The target is a blue (type 1) copper domain-containing protein from Acetobacteraceae.

Target sequence: MSLPPMRRRELFAGAALTLAVIPAARAATARIVIDDYAFQPMELRIAAGTAVTWENRDSSPHNVVSSATPRVFRSRTMGTGEGFSFTFAEPGTYRYFCSLHPHMQAVVMVT

Starting nanobody, numbered sequentially along its chain: EVQLVESGGGVVQPGGSLRLSCVASRITVSISDMAWYRQTPGNQRDWLATITPRGRTYYADSVKGRFTVSRDNAKNTVYLQMNSLRPEDTALYYCRDVDLEYWGQGTLVTVSS

Structure prediction before any mutation:
Amino acid sequence: MSLPPMRRRELFAGAALTLAVIPAARAATARIVIDDYAFQPMELRIAAGTAVTWENRDSSPHNVVSSATPRVFRSRTMGTGEGFSFTFAEPGTYRYFCSLHPHMQAVVMVT
Amino acid sequence: EVQLVESGGGVVQPGGSLRLSCVASRITVSISDMAWYRQTPGNQRDWLATITPRGRTYYADSVKGRFTVSRDNAKNTVYLQMNSLRPEDTALYYCRDVDLEYWGQGTLVTVSS
């Protein structure tokens, strides 16, 4: 019992129909730590579409408030270990501060 | 117009107590983070205490255990109970709606013998 010699058509059809499966890209993420009355890093550079998470590790409460008018984002007051997330969809420069401690200022630069 | 009006300041001896009041109009204190600050001449306003809409309270290390922030929603009023007062507590004391970013006019507290 011998296989028919028609494997050339299967090879041509297989070659023509074999497309690479493109794995789904993982969403970009970044983290900002709040500690010692400071945002760390104070200047963050990310690509558009990046989700940024702030985590408060300071014993003092803090929040995250866009400096823009109207505000682009505003967190609730975060106690120690609490966090806030925001996804930066559009390129731009996004200055922000802690409104409890307005001298605490930082920036996210989105390209 | 929005107003935050502090009262209850005055002159008190070291070790004494005062209760400050902050009466709000045209805003609702129960839906904002409400905070107390103080300022000495030539310095920035220092954060002291916050009360959240859910009633959580936070204190600066310098006043923890001596000061208590509270709220009476029916009177639209925030309080700062100040105990064991020290000369370094002498300052102008301000109430603030943190979320809407409004300041009161301030009430003076002087702690001296």
């Amino acid at each position: 019992m011998s296989l028919p010699p028609m494997r050339r058509r299967e090879l041509f059809a297989g070659a023509a129909l074999t497309l690479a499966v493109i794995p789904a890209a993982r969403a970009a993420t970044a983290r900002i730590v709040i500690d010692d009355y400071a945002f760390q890093p104070m200047e963050l550079r990310i690509a558009a579409g990046t989700a940024v998470t702030w985590e408060n590790r300071d014993s003092s409460p803090h929040n995250v408030v866009s400096s823009a008018t109207p505000r682009v984002f505003r967190s609730r007051t975060m106690g120690t270990g609490e966090g806030f997330s925001f996804t930066f969809a559009e390129p731009g420069t996004y200055r922000y501060f802690c409104s409890l401690h307005p001298h605490m200022q930082a920036v996210v630069m989105v390209t | 117009e929005v107003q935050l009006v502090e009262s209850g300041g005055g002159v008190v001896q070291p070790g004494g107590s005062l209760r400050l009041s902050c009466v709000a109009s045209r805003i609702t204190v129960s839906i904002s983070d409400m905070a107390w600050y103080r300022q000495t001449p030539g310095n920035q306003r220092d954060w002291l205490a916050t009360i959240t809409p859910r009633g959580r309270t936070y204190y600066a290390d310098s006043v923890k255990g001596r000061f208590t922030v509270s709220r009476d929603n029916a009177k639209n009023t925030v309080y700062l109970q100040m105990n064991s007062l020290r000369p370094e507590d002498t300052a102008l004391y301000y109430c603030r709606d943190v979320d809407l970013e409004y300041w009161g006019q301030g009430t003076l507290v002087t702690v001296s013998s």

All the structures and effects described here come from computation, and none was measured in an experiment.

Our first mutant changes the binder's Tyr58 to Phe, in CDR2, where the tyrosine rests against target Pro61, Thr77 and Gly79. The predicted effect is positive, and Phe58 is carried forward. It touches the same residues, suggesting that the ring matters and the hydroxyl is dispensable. Elsewhere, binder Asp99 gains a salt bridge to target Arg74.

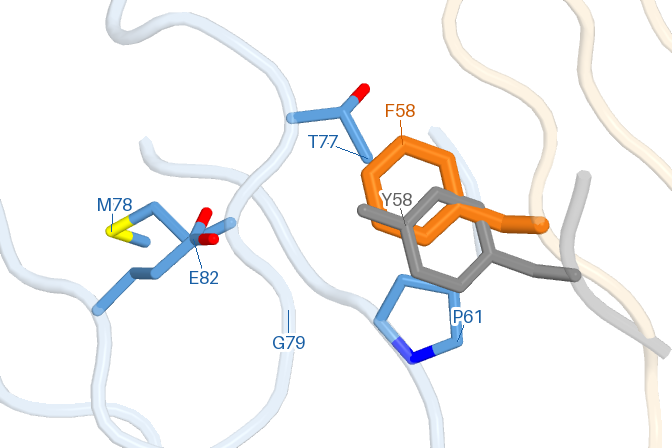
Tyr58 to Phe, with the old side chain gray, the new one orange, and target Pro61, Thr77 and Gly79 blue. Here and below, any dashes link polar atoms that lie close in one sampled model; the description keeps to bonds found in a majority of the models.

Next we take Phe58 to Thr, together with Glu101 to Lys in CDR3, where the glutamate pairs with target Arg71. Against the best design so far, the predicted effect is strongly negative. The binder can no longer be placed reliably. Either the lost ring or the reversed charge could be responsible.

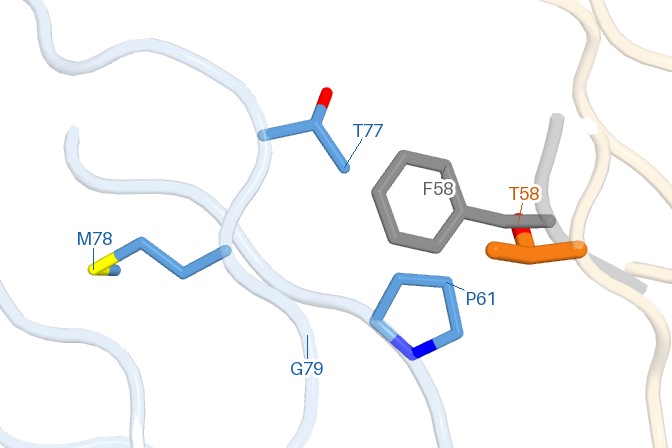
Phe58 to Thr, near target Pro61, Thr77 and Gly79.

Binder Arg56, in CDR2, forms a salt bridge with target Glu82. Changing Arg56 to Gly has a large negative predicted effect. Glycine makes no lasting contact, so the missing charge pair is a likely cause, perhaps along with a looser loop.

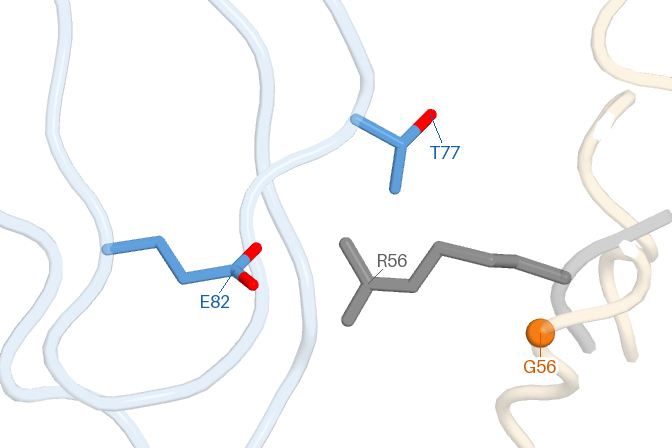
Arg56 to Gly, near target Thr77 and Glu82.

Now consider Asp33 to Glu in CDR1 with Arg96 to Lys in CDR3. The aspartate hydrogen-bonds to target Thr77, and the arginine to the backbone of target Ser99. The predicted effect is neutral, so neither is kept. Glu33 bonds to Thr77 through both that residue's side chain and backbone and leans on target Arg76, while Lys96 lets go. Gains and losses may cancel.

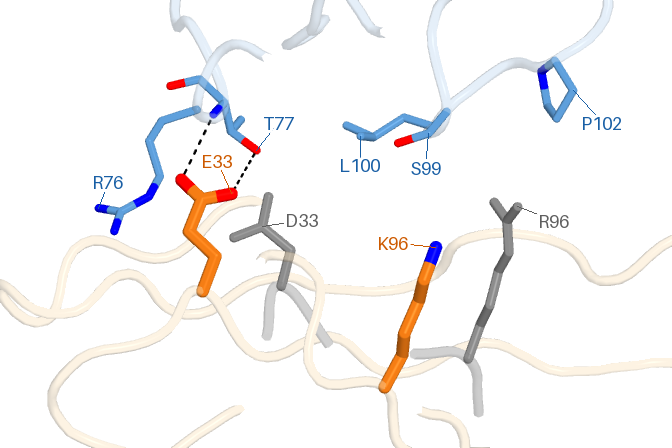
Asp33 to Glu and Arg96 to Lys, with target Arg76, Thr77 and Ser99.

What about Arg96 to Lys alone, at that same bond to target Ser99? Again the prediction is essentially unchanged, and arginine stays. This time lysine keeps the bond, so either basic residue seems acceptable.

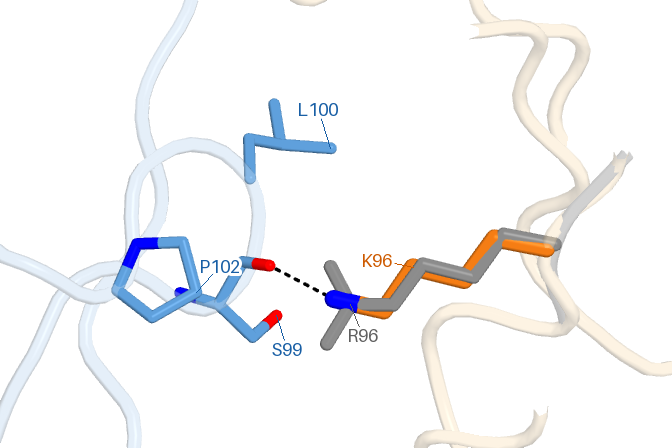
Arg96 to Lys, near target Ser99, Leu100 and Pro102.

Back in CDR2, we combine Arg54 to Tyr with Arg56 to Lys. Arg54 sits near the like charge of target Arg76, while Arg56 pairs with target Glu82. The predicted effect is negative, and by a wide margin. Tyr54 only grazes Arg76 and Lys56 keeps the pairing, but binder Asp99 loses its bridge to target Arg74. This mutant alone cannot divide the blame.

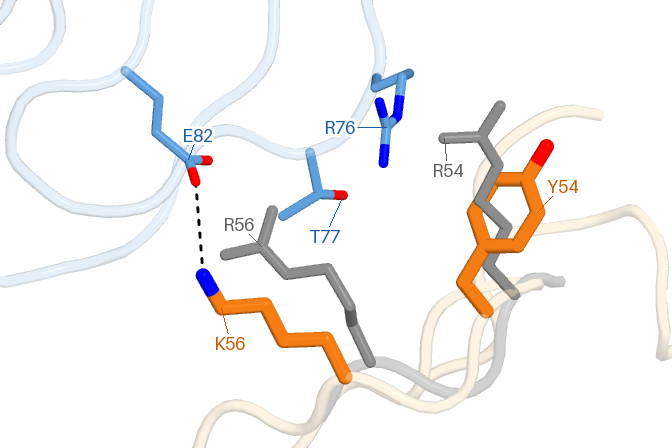
Arg54 to Tyr and Arg56 to Lys, with target Arg76 and Glu82.

Taken by itself, Arg56 to Lys, opposite target Glu82, has a negative predicted effect, though a smaller one than the pair. That salt bridge survives, but the one from binder Asp99 to target Arg74 again disappears. Arginine's reach and broad guanidinium group may hold the binder in a way lysine cannot. The comparison also suggests that Tyr54 added a cost of its own.

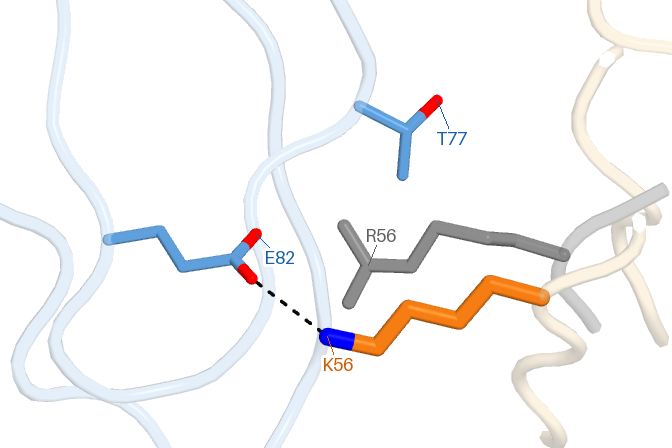
Arg56 to Lys, near target Thr77 and Glu82.

The same arginines, facing target Arg76 and Glu82, now become uncharged: Arg54 to Leu and Arg56 to Asn. A strongly negative effect is predicted. Neither new residue holds on to the target, and any relief from repulsion is probably outweighed by losing the bridge to Glu82.

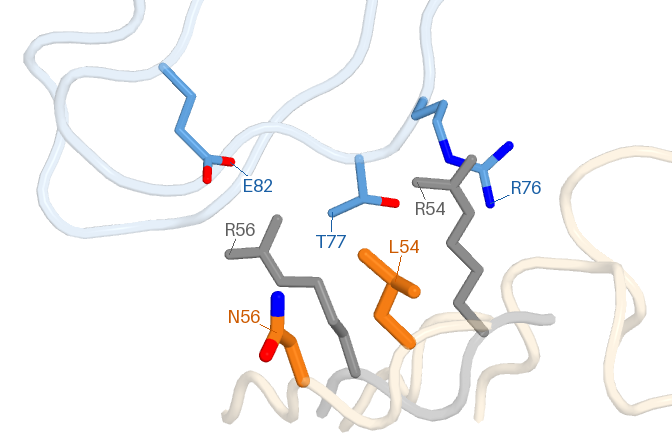
Arg54 to Leu and Arg56 to Asn, with target Arg76 and Glu82.

Here is Phe58 to Thr on its own, replacing the ring that lies on target Pro61, Thr77 and Gly79. The predicted effect is sharply negative, and no dependable arrangement of the complex emerges. This replacement is therefore enough to explain the earlier result with Lys101. Threonine is probably too small to cover the patch.

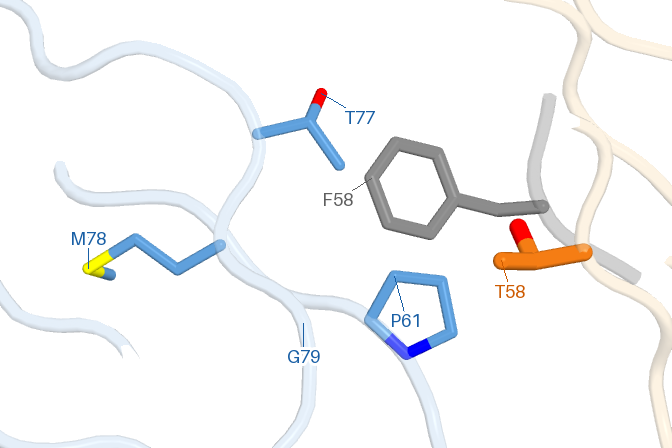
Phe58 to Thr, with target Pro61, Thr77, Met78 and Gly79.

The next mutant brings in acids, Arg54 to Asp and Val98 to Glu. Arg54 neighbours target Arg76, and Val98, in CDR3, nestles against target Ser99 and Leu100. The predicted effect is positive, and both replacements join the best design so far. Asp54 has no persistent partner, while Glu98 hydrogen-bonds to Ser99 and, through its backbone, to target Arg74. Binder Tyr37 takes over from Arg96 at the backbone of target Ser99. Reduced repulsion, the new bonds or both may explain the gain.

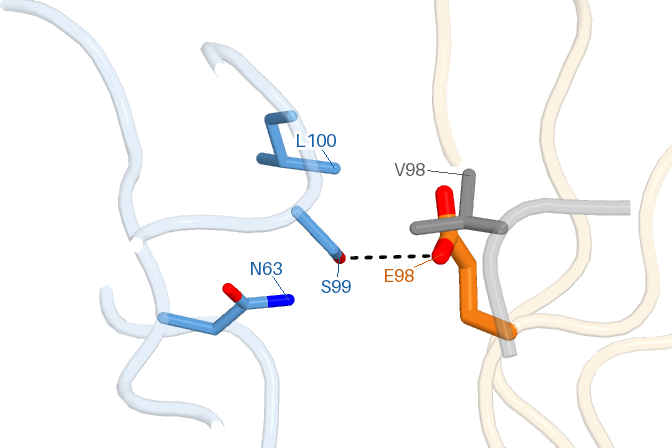
Val98 to Glu, near target Asn63, Ser99 and Leu100.

In this design, binder Asp33 hydrogen-bonds to the side chain and backbone of target Thr77. When we change Asp33 to Leu, the predicted effect is heavily negative. The binder's position becomes uncertain, plausibly because leucine's side chain cannot make those bonds.

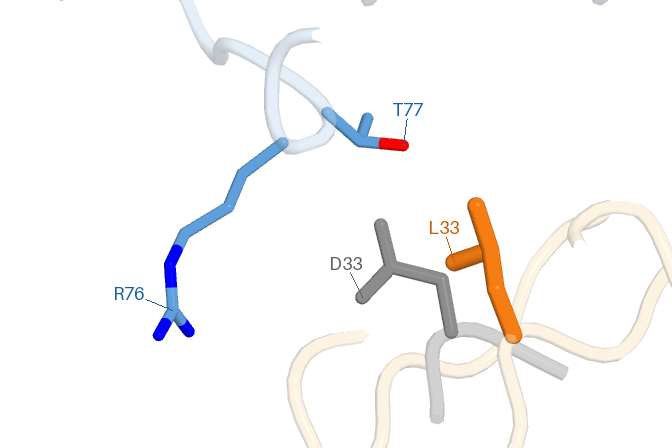
Asp33 to Leu, near target Arg76 and Thr77.

Now we pair Thr52 to Val, in CDR2, with Glu101 to Asn. Thr52 has no stable contact, whereas Glu101 forms salt bridges with target Arg71 and Arg74. The predicted effect comes out positive, and both are kept. Val52 just brushes target Thr77, and Asn101 scarcely reaches Arg71. However, binder Asp99 now lies against Arg74 and bridges to it, and binder Asp33 settles against target Arg76. The benefit may come from this rearrangement, though we cannot credit either replacement alone.

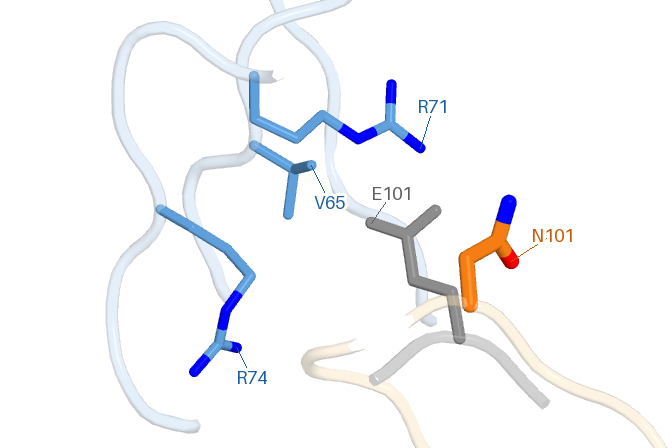
Glu101 to Asn, near target Val65, Arg71 and Arg74.

From there we try Phe58 to Val with Asp99 to Glu. The ring covers the patch around target Pro61, and Asp99, in CDR3, pairs with target Arg74 and Arg76. The prediction is a large negative effect, with no trustworthy placement of the binder. Given the threonine result, losing the ring is the likelier cause, and the role of Glu99 stays unknown.

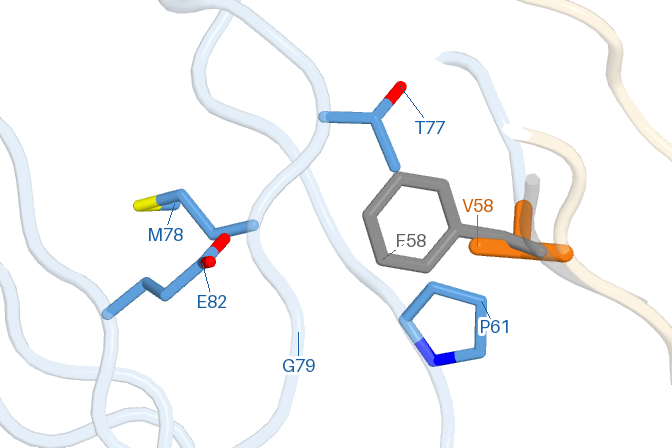
Phe58 to Val, near target Pro61, Thr77 and Gly79.

What happens with Phe58 to Leu, against target Pro61, Thr77 and Gly79? The predicted effect is strongly negative. Leucine still reaches Pro61 and Thr77 but misses Gly79. Being hydrophobic seems insufficient here, and a flat ring probably lies better over the backbone that glycine leaves exposed.

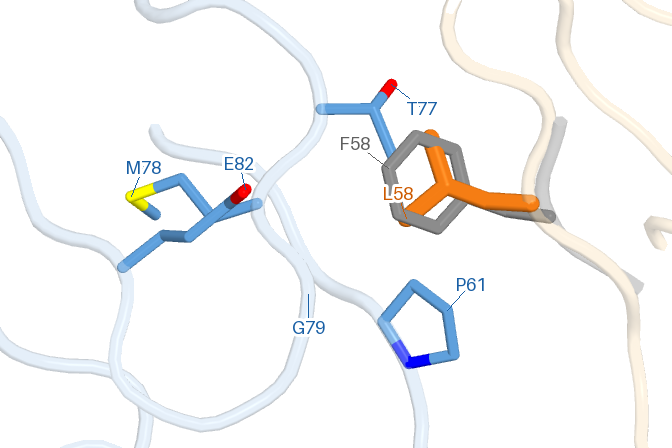
Phe58 to Leu, near target Pro61, Thr77 and Gly79.

Another mutant combines Thr50 to Ser with Asp99 to Ser. Thr50, in CDR2, lightly touches target Thr77 and Leu100, and Asp99 bridges to target Arg74 and Arg76. Here the predicted effect is negative. Ser50 only skims Leu100, and Ser99 offers just a hydrogen bond from its backbone to Arg74. Binder Gln44 also loses its hydrogen bond to target His103. The lost salt bridges are a plausible cause, although Ser50 may contribute.

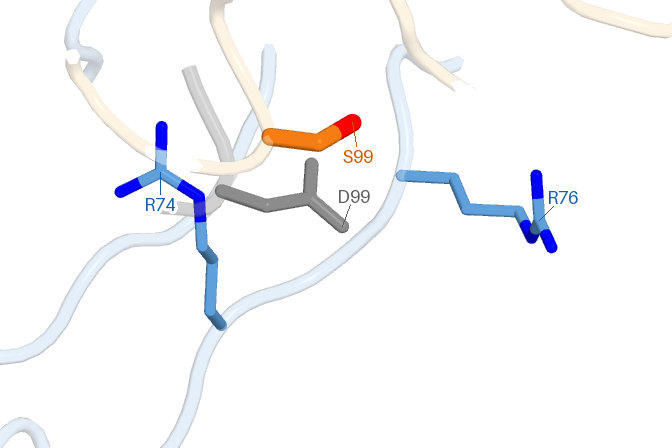
Asp99 to Ser, near target Arg74 and Arg76.

We turn to Pro53 to Arg and Tyr59 to Trp, both in CDR2. The proline sits against target Arg76, and the tyrosine makes glancing contact with target Pro61. Together they have a large negative predicted effect. Arg53 still touches Arg76 but brings a like charge beside it, binder Asp33 no longer rests on that arginine, and Trp59 has no steady partner. Repulsion is a reasonable explanation, but we cannot rule out the tryptophan.

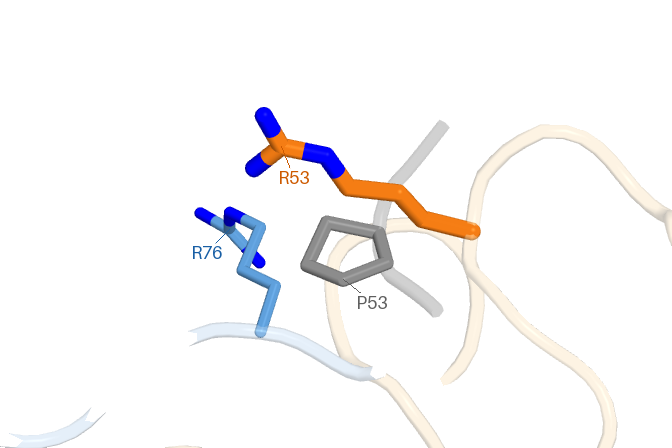
Pro53 to Arg, beside target Arg76.

The best design overall carries Thr52 to Val, Arg54 to Asp, Tyr58 to Phe, Val98 to Glu and Glu101 to Asn. Relative to the start, their combined predicted effect is strongly positive, and the interface is modelled with confidence.

Its sequence: EVQLVESGGGVVQPGGSLRLSCVASRITVSISDMAWYRQTPGNQRDWLATIVPDGRTFYADSVKGRFTVSRDNAKNTVYLQMNSLRPEDTALYYCRDEDLNYWGQGTLVTVSS

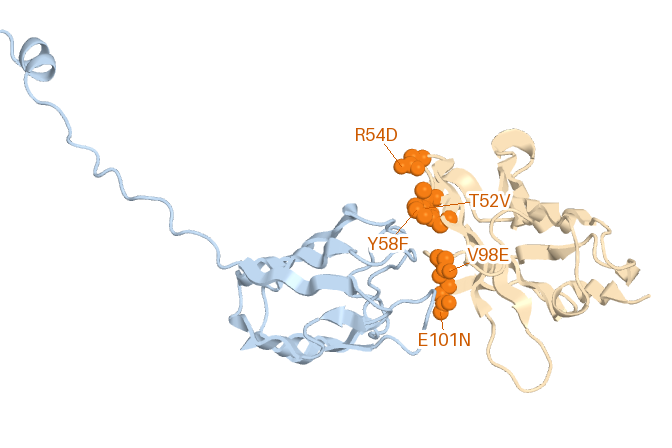
The whole final complex, with the target pale blue, the binder pale orange and the changed side chains as orange spheres.

So what does this target want from a binder? The predictions favor an aromatic ring at position 58, preferably phenylalanine, over target Pro61, Thr77 and Gly79, and arginine at 56 opposite target Glu82. They favor an acid at 33 to hydrogen-bond with target Thr77, and probably aspartate at 99 to meet target Arg74 and Arg76. Around these, binder Pro53 rests on Arg76 and Glu98 bonds to target Ser99. The framework contributes too, with Tyr37 at target Ser99, Gln44 at target His103, and Trp47 on target Pro61 and Leu100, though none of these was varied.

The predictions argue against small or aliphatic residues at 58, against giving up Arg56 even for lysine, and against leucine at 33. Less certainly, because the evidence comes from paired replacements, they favor keeping positive charge at 53 and 54 away from target Arg76, and they suggest that position 101 can do without its salt bridges when Asp99 engages the target's arginines.